# A minibinder against a VOC family protein from Intestinimonas

An arginine in a long loop marked the site on this target, a VOC family protein from Intestinimonas. The starting design, a 92-residue minibinder, met it with both a helix and a loop.

Target sequence: MPIKKVNHIAIAVKDMDEAISFYRDILRLPYRGTQIVEAAGCKAAFFVCGDLEIELVQGIKDFAAVNRFIEKRGEGLYHIAYEVDDLEQDMRYFHSIGVGLRNPEPRPGANHTLVNYIDAEAGHGVISELVQKTAQ

Starting design: DLERRIRYLEFAVDQAQIKLRRYRRRMARAERNPNAPRNPPSDITPEELVAFVLEHGEFDEDYEFDEEGYQALIALAQRLAAQARAELAAAQ

Modelled complex:
């Protein structure tokens, strides 16, 4: 299935409260709150920016992938998330052409979604998230 | 459960094979261009990465191995998957 649109752009941050202050108070983007994403071991803060959102991601468990990202690369652009209609179908396609995926099956994301990730090497240095909205 | 364990181990094999093919391409490019950048191996062992995949369902791109490390990872995950399949068959 073709990618429909960019759903969000994620920023890896070390200090969520400090980062929220920048996006909420300096850039004055509408803040939509912070959620715990247990499957990823992180918390995520969302801001509205036109038809997409800005997501701030901070690890809260030792296993969180964002912790290793920050350790190797520092804070910064973490991933771009593309909205898809059928994540499992797209995962089969990527597997068939040898593109690496982070998870063996769709994982719960924020805001009633299922997600998986294409590694940065395939994306020329940018992690690509595939996000499917679920019926709510 | 044994079916999930098999699925996760086979996933680890698939991802490690993809990474090994990429590693080999990088090494081939480095031989042609000695100034090409290189990624150092991670400190994690193949055993630890397999355990991580089984516990968290995640093959993290930031873990890197050399040729021997990827081969050891693949062999380990394949052996554990074969064992789990035998256990599942015996239970049915």
């Amino acid at each position: 299935m073709p990618i429909k649109k960019v759903n969000h752009i994620a920023i890896a941050v070390k200090d969520m409260d400090e980062a929220i202050s920048f996006y909420r108070d300096i850039l004055r983007l509408p803040y939509r709150g912070t959620q715990i994403v247990e499957a990823a071991g992180c918390k995520a803060a969302f801001f509205v920016c036109g038809d997409l959102e800005i997501e701030l991601v901070q690890g809260i468990k030792d296993f969180a992938a964002v912790n290793r990202f920050i350790e190797k690369r520092g804070e910064g652009l973490y991933h771009i998330a593309y909205e898809v209609d059928d994540l499992e179908q797209d995962m089969r396609y990527f597997h068939s052409i040898g593109v690496g995926l982070r998870n063996p099956e769709p994982r719960p994301g924020a805001n009633h979604t299922l997600v998986n990730y294409i590694d940065a090497e395939a994306g020329h240095g940018v992690i690509s998230e595939l996000v499917q909205k679920t019926a709510q | 459960d044994l079916e999930r364990r098999i699925r996760y181990l086979e996933f680890a094999v698939d991802q490690a094979q993809i990474k090994l093919r990429r590693y080999r391409r990088r090494m081939a490019r480095a031989e042609r261009n000695p100034n090409a950048p290189r990624n150092p191996p991670s400190d994690i062992t193949p055993e630890e990465l397999v355990a991580f995949v089984l516990e968290h369902g995640e093959f993290d791109e930031d873990y890197e191995f050399d040729e021997e490390g990827y081969q050891a990872l693949i062999a380990l995950a394949q052996r554990l998957a074969a064992q789990a399949r035998a256990e599942l068959a015996a239970a049915q």

All structures were predicted, and every change in binding was computed from them rather than measured. Each candidate was made from the best design so far, called the reference, and compared with it. Mutations always refer to the binder.

## E58Q

Binder loop residue E58 lay against that arginine, target R102, and formed salt bridges with target R68 and R107. The glutamine candidate ranked better and became the reference. Q58 kept the R102 contact and traded both bridges for a hydrogen bond to the target's F63 backbone. A neutral amide may have been cheaper to withdraw from water than a carboxylate.

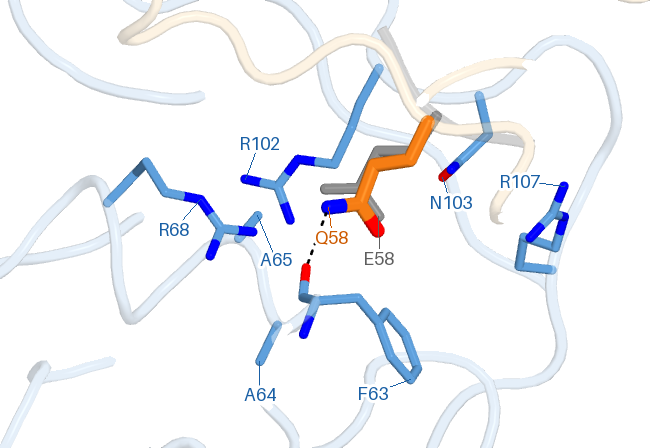
E58Q near target F63, R68, R102 and R107, with the old side chain gray, the new one orange and the target blue. These views use one predicted model apiece and draw its polar contacts as dashes; the text goes by what most predictions agree on, which may be fewer bonds.

## R22K

R22, in the binder's first helix, paired with target D119 and rested against E121. Lysine was predicted to be neutral and was not adopted. It reproduced both contacts, suggesting that the two cations were interchangeable here.

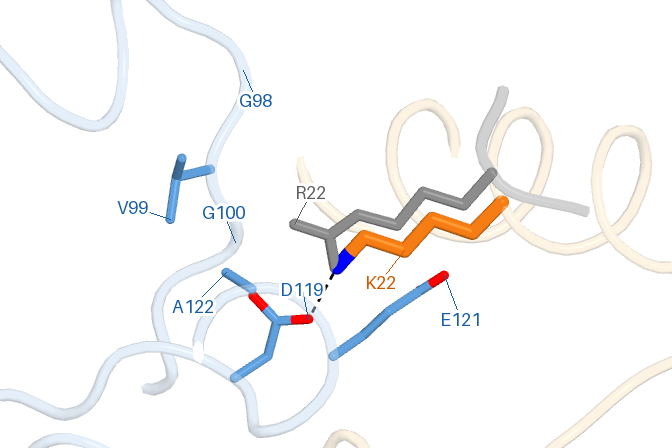
R22K beside target D119 and E121.

## G57Q

The backbone of binder loop residue G57 hydrogen-bonded to target N103 and R107. With glutamine there, the design came out behind in the prediction. The N103 bond survived, but both position 57 and binder Y8 lost their bonds to R107. Glycine probably allowed a backbone shape that reached both partners.

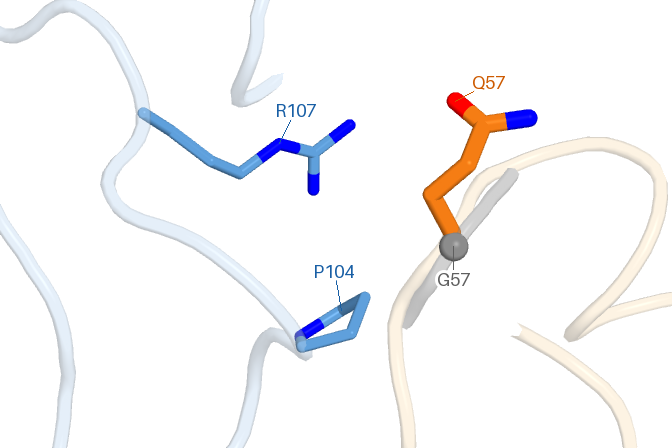
G57Q with target P104 and R107.

## R7K

In the binder's first helix, R7 formed a salt bridge with target E105. The lysine candidate ranked about level, leaving the reference unchanged. K7 kept the bridge and also touched target P104, so either positive side chain apparently served.

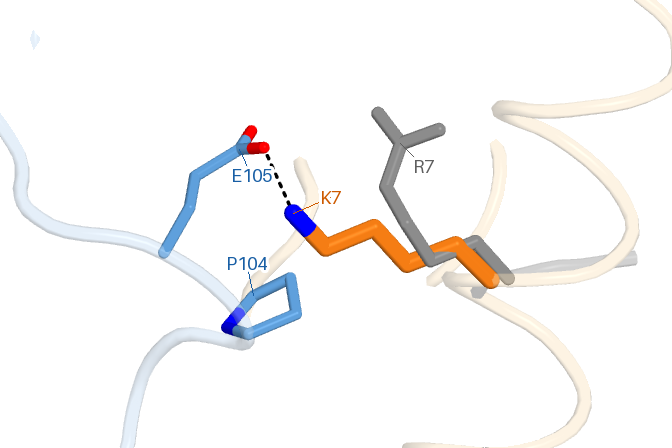
R7K beside target P104 and E105.

## Q58F

Binder Q58 bonded to the target's F63 backbone and leaned on R102. Phenylalanine made no appreciable difference to the score. Its ring lay against target F63, A65 and R102, while the binder loop lost backbone bonds from H56 to target R107 and from G57 to N103. Gains and losses may have cancelled.

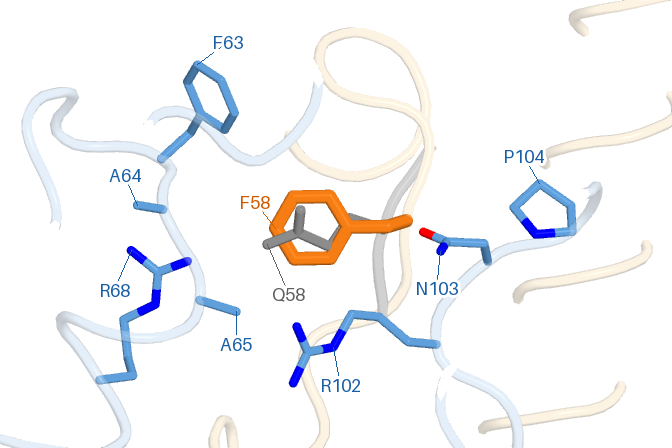
Q58F among target F63, A65 and R102.

## H56Y

H56, in the binder's second helix, touched target F63 and bonded to R107 through its backbone. Tyrosine ranked about the same and was not retained. Both contacts persisted, presumably because either ring could cover F63.

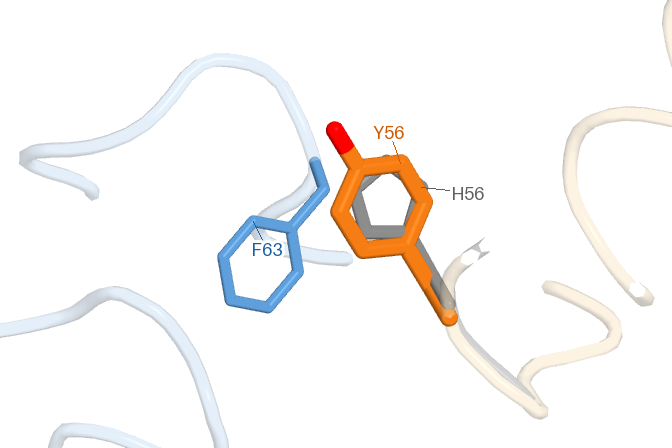
H56Y beside target F63.

## Q15G

From the first helix, binder Q15 lay across target G100 and L101 and hydrogen-bonded to the L101 backbone. The glycine candidate was predicted to bind more weakly. G15 made no lasting contact, and binder I18, D60 and E61 each lost some packing. Removing the amide was a likely cause, although glycine also tends to destabilize helices.

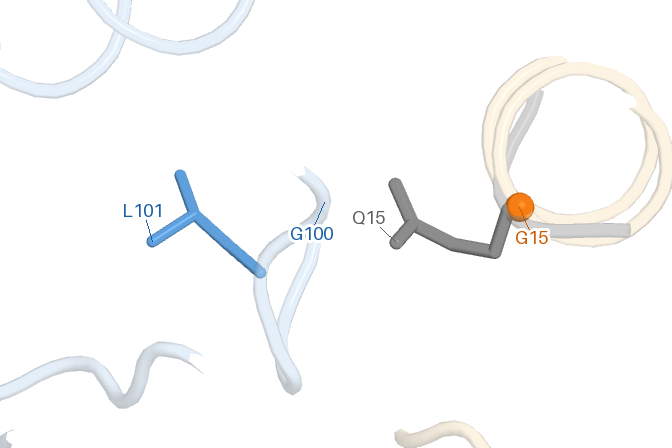
Q15G with target G100 and L101.

## Y8R

Binder Y8, also in the first helix, covered target P104 and E105 and hydrogen-bonded to E105 and R107. Arginine was predicted to be strongly deleterious. R8 found no stable partner, despite the acidic E105 nearby. Complementary charge apparently could not replace a ring seated on proline.

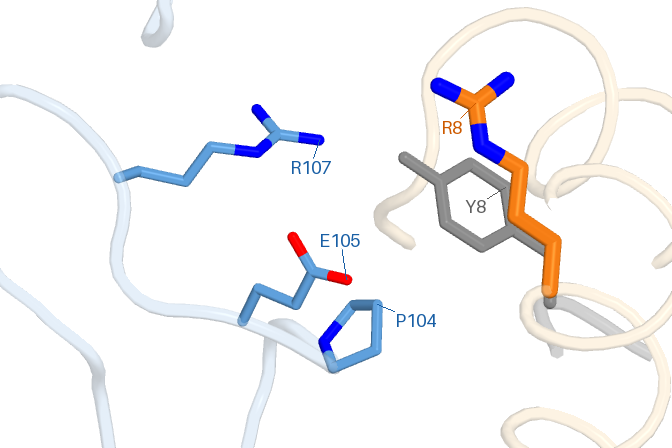
Y8R near target P104, E105 and R107.

## H56Y/D62F

This candidate combined H56Y, beside target F63, with a mutation of binder loop residue D62, which touched target R68, bonded to K72 and paired with R73. The combination was predicted to be neutral. Y56 kept the histidine's contacts, while F62 lay against target R68, F69, K72 and I127. Broader packing may have offset the lost polar bonds.

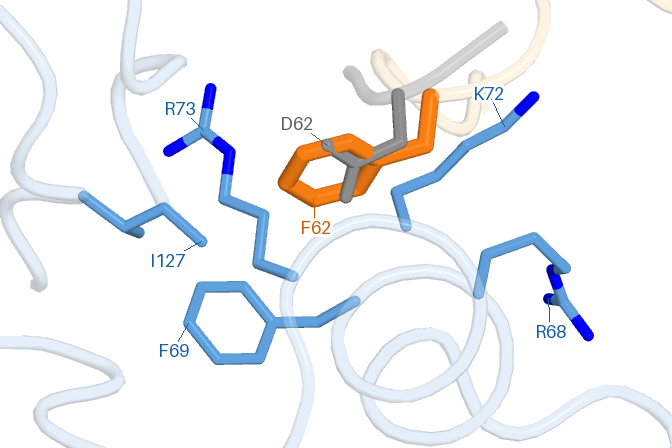
D62F among target R68, F69, K72, R73 and I127.

## E61W

In the reference, binder loop residue E61 formed a salt bridge with target R102 and touched D119 and I127. Tryptophan came out about even. It contacted target G100 and D119 and hydrogen-bonded to the L101 backbone, while binder E64 gained a bridge to target K72. These gains plausibly compensated for the lost ion pair.

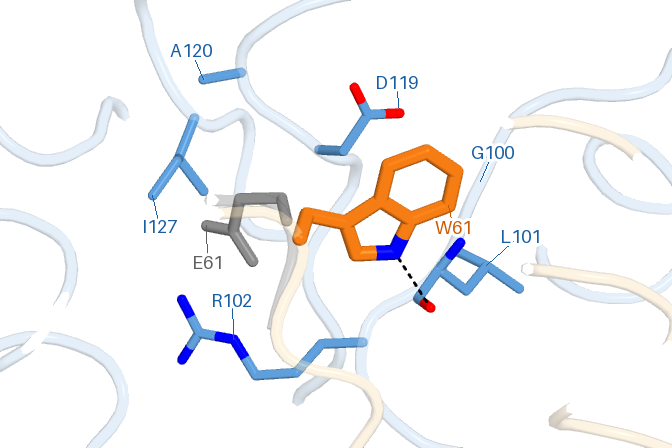
E61W near target G100, L101, R102 and D119.

## F11V/R22I

Both mutations fell in the binder's first helix, where F11 rested on target R102, N103 and P104, and R22 met target D119 and E121. The candidate ranked far worse. It could not be placed reliably on the target, so its contacts were unknown. Loss of the aromatic ring was a plausible cause, but this pair alone could not apportion blame.

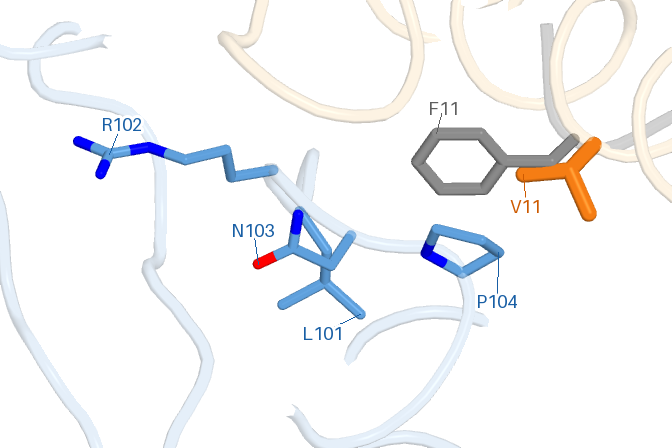
F11V near target L101 to P104, with the variant laid onto the earlier design's pose.

## F11L

Here binder F11 alone was replaced, putting leucine where the ring had covered target R102 to P104. This candidate was far inferior by the score, and its binding position was uncertain. Hydrophobicity alone seemed insufficient, suggesting that this stretch of the target needed a broad, flat ring.

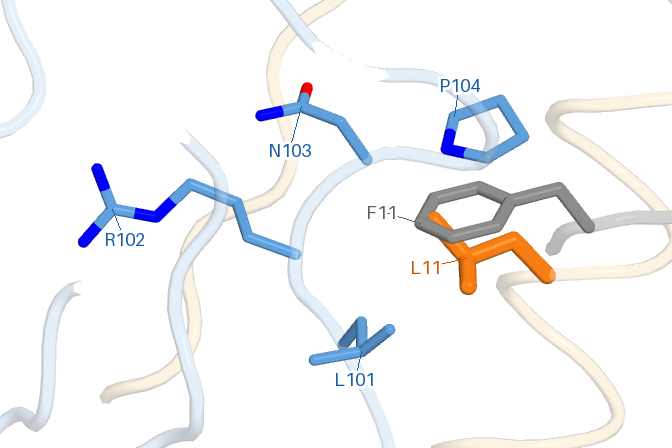
F11L with target L101, R102, N103 and P104.

## E61Y

Tyrosine replaced binder E61, the neighbour of target R102, D119 and I127. The mutation was predicted to be deleterious. Y61 instead touched and hydrogen-bonded to target R68, and binder Y8, H56 and G57 lost bonds to target R107 or N103. Since tryptophan had been tolerated, this rearrangement was a likelier cause than bulk or lost charge.

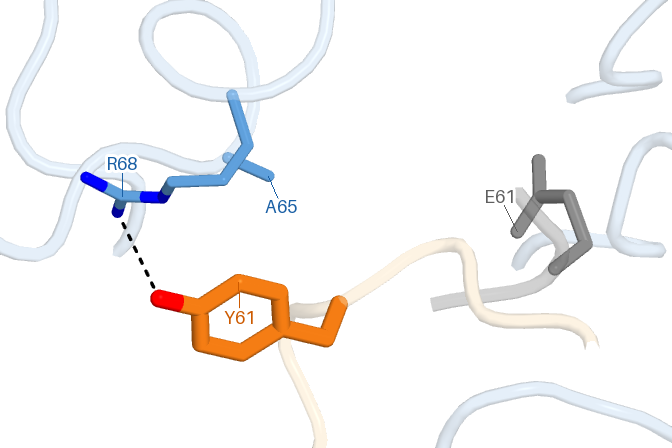
E61Y near target A65 and R68, with the old binder laid onto the new pose.

## H56Y/Q58D

Binder H56 and Q58 both contacted target F63, and they also reached R107 and R102, respectively. With tyrosine and aspartate in their places, the design fell far behind in the prediction. No dependable arrangement of the complex emerged. Because H56Y alone had been neutral, suspicion fell on the aspartate or on the combination.

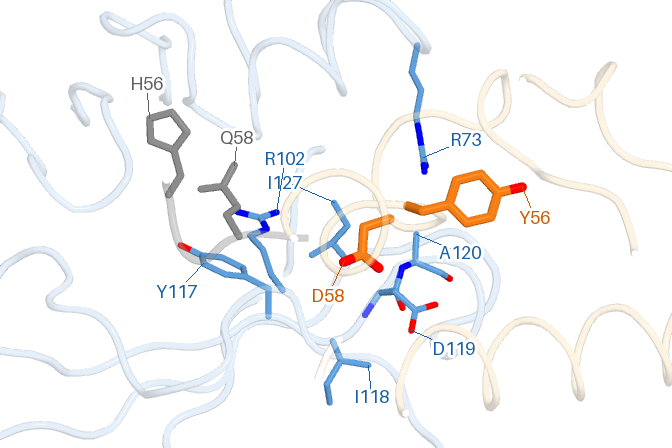
H56Y/Q58D laid onto the earlier design's pose, with target R73, R102, D119 and I127.

## R22N

Asparagine shortened the side chain at binder R22, which had paired with target D119 and touched E121. The candidate came out ahead in the prediction and became the reference. N22 kept only the E121 contact, binder R26 gained packing against that same glutamate, and binder E61 lost its packing against target D119. The smaller residue may have given its neighbours room, though the contacts offered no clear explanation.

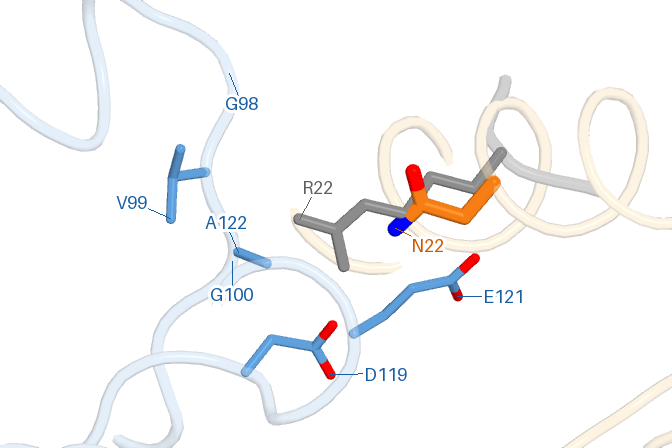
R22N beside target D119, E121 and A122.

## K19R/N39H

Binder K19, in the first helix, formed a salt bridge with target D119, whereas binder loop residue N39 had no persistent contact. The double mutant was predicted to bind more tightly and was carried forward as the reference. R19 kept the bridge and added a hydrogen bond to the target's L101 backbone, while H39 remained unengaged. Arginine's branched tip offered a possible explanation, but neither mutation was tested alone.

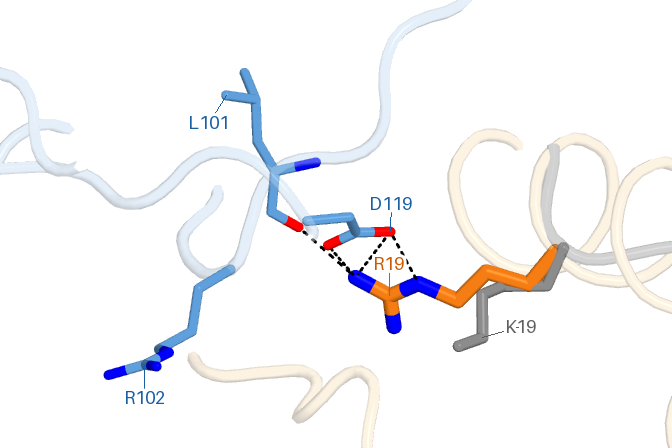
K19R near target L101, R102 and D119.

## Y8K/I18H

Along the binder's first helix, Y8 sat on target P104 and E105, and I18 on target G98 and G100. Mutating both gave a far inferior score. The binder adopted a different pose, with K8 disengaged and H18 touching target N103 and P104 and bonding to the L101 backbone. Losing the tyrosine may have sufficed, as with Y8R, but the effect of I18H was not isolated.

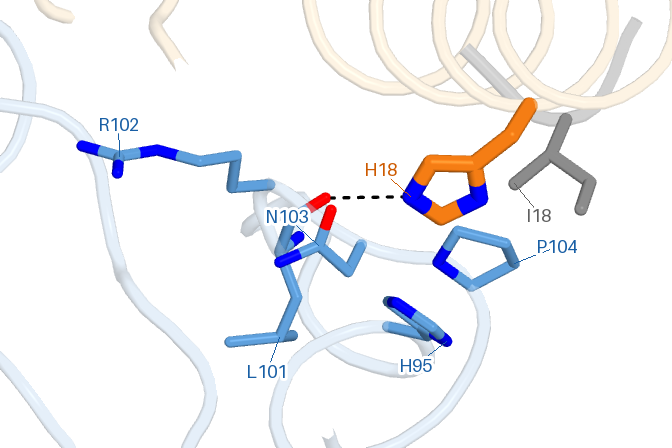
I18H near target L101, N103 and P104, with the old binder laid onto the new pose.

## Q58D

Aspartate was introduced by itself at binder Q58, whose partners were target R102 and the F63 backbone. The candidate ranked worse. D58 lost the backbone bond and formed salt bridges with target R68 and R107, as the original glutamate had. Both acids thus trailed glutamine while phenylalanine matched it, suggesting that negative charge cost more here than the bridges repaid.

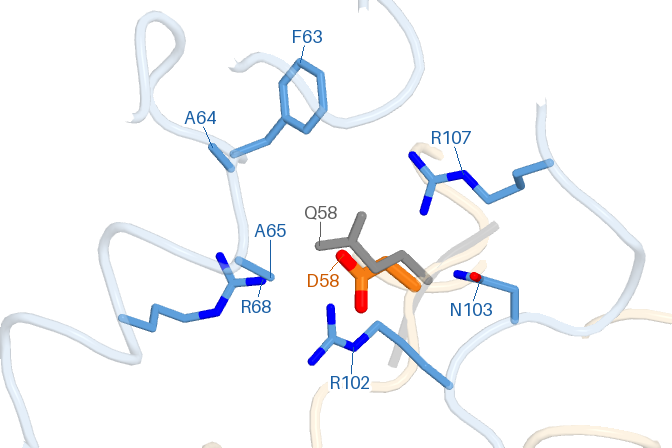
Q58D among target F63, R68, R102 and R107.

## P40Y

Binder loop residue P40 only grazed target K72. Tyrosine left the ranking essentially unchanged and was not kept. Y40 made no sustained contact, and binder D14 lost its packing against target H95. The position was probably too peripheral to matter much.

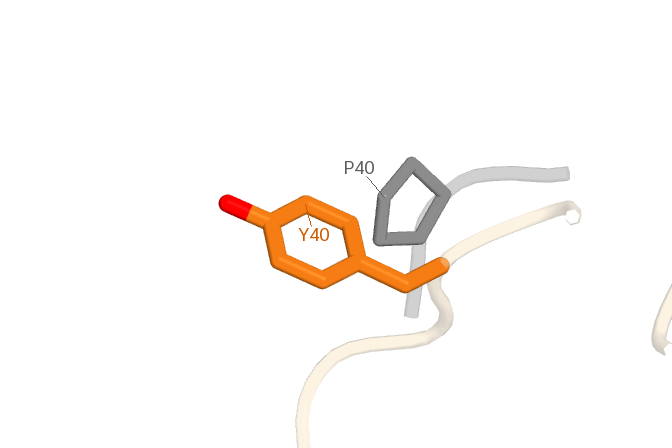
P40Y, with no target residue close enough to be drawn.

## The final design

The best design carried K19R/R22N/N39H/E58Q. It ranked far better than the start, and its interface was predicted with confidence.

Final sequence: DLERRIRYLEFAVDQAQIRLRNYRRRMARAERNPNAPRHPPSDITPEELVAFVLEHGQFDEDYEFDEEGYQALIALAQRLAAQARAELAAAQ

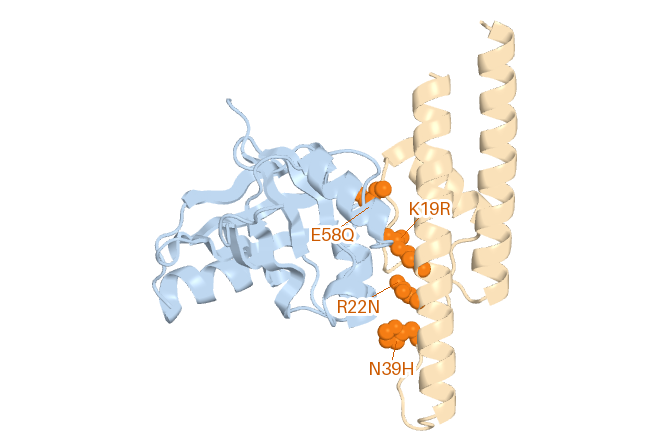
The whole final complex, with the target pale blue, the binder pale orange and the side chains that differ from the start as orange spheres.

## What the predictions favored

The predictions favored a binder helix laid along the target loop from G98 to E105. Aromatic rings at binder positions 8 and 11 covered the region around target P104, while binder Q15 and R19 hydrogen-bonded to the target's L101 backbone. R19 also paired with target D119, although its benefit was seen only together with N39H. Position 7 accepted either arginine or lysine, and position 22 did best with asparagine.

In the binder loop, the predictions favored glycine at 57 and an uncharged residue, glutamine or phenylalanine, at 58. Tyrosine at 56, alone or with phenylalanine at 62, and tryptophan at 61 were tolerated without gain.

The changes to avoid were a cation at 8, an aliphatic residue at 11, loss of the side chain at 15, glutamine at 57, tyrosine at 61 and an acid at 58, even though the target's arginines offered that acid salt bridges.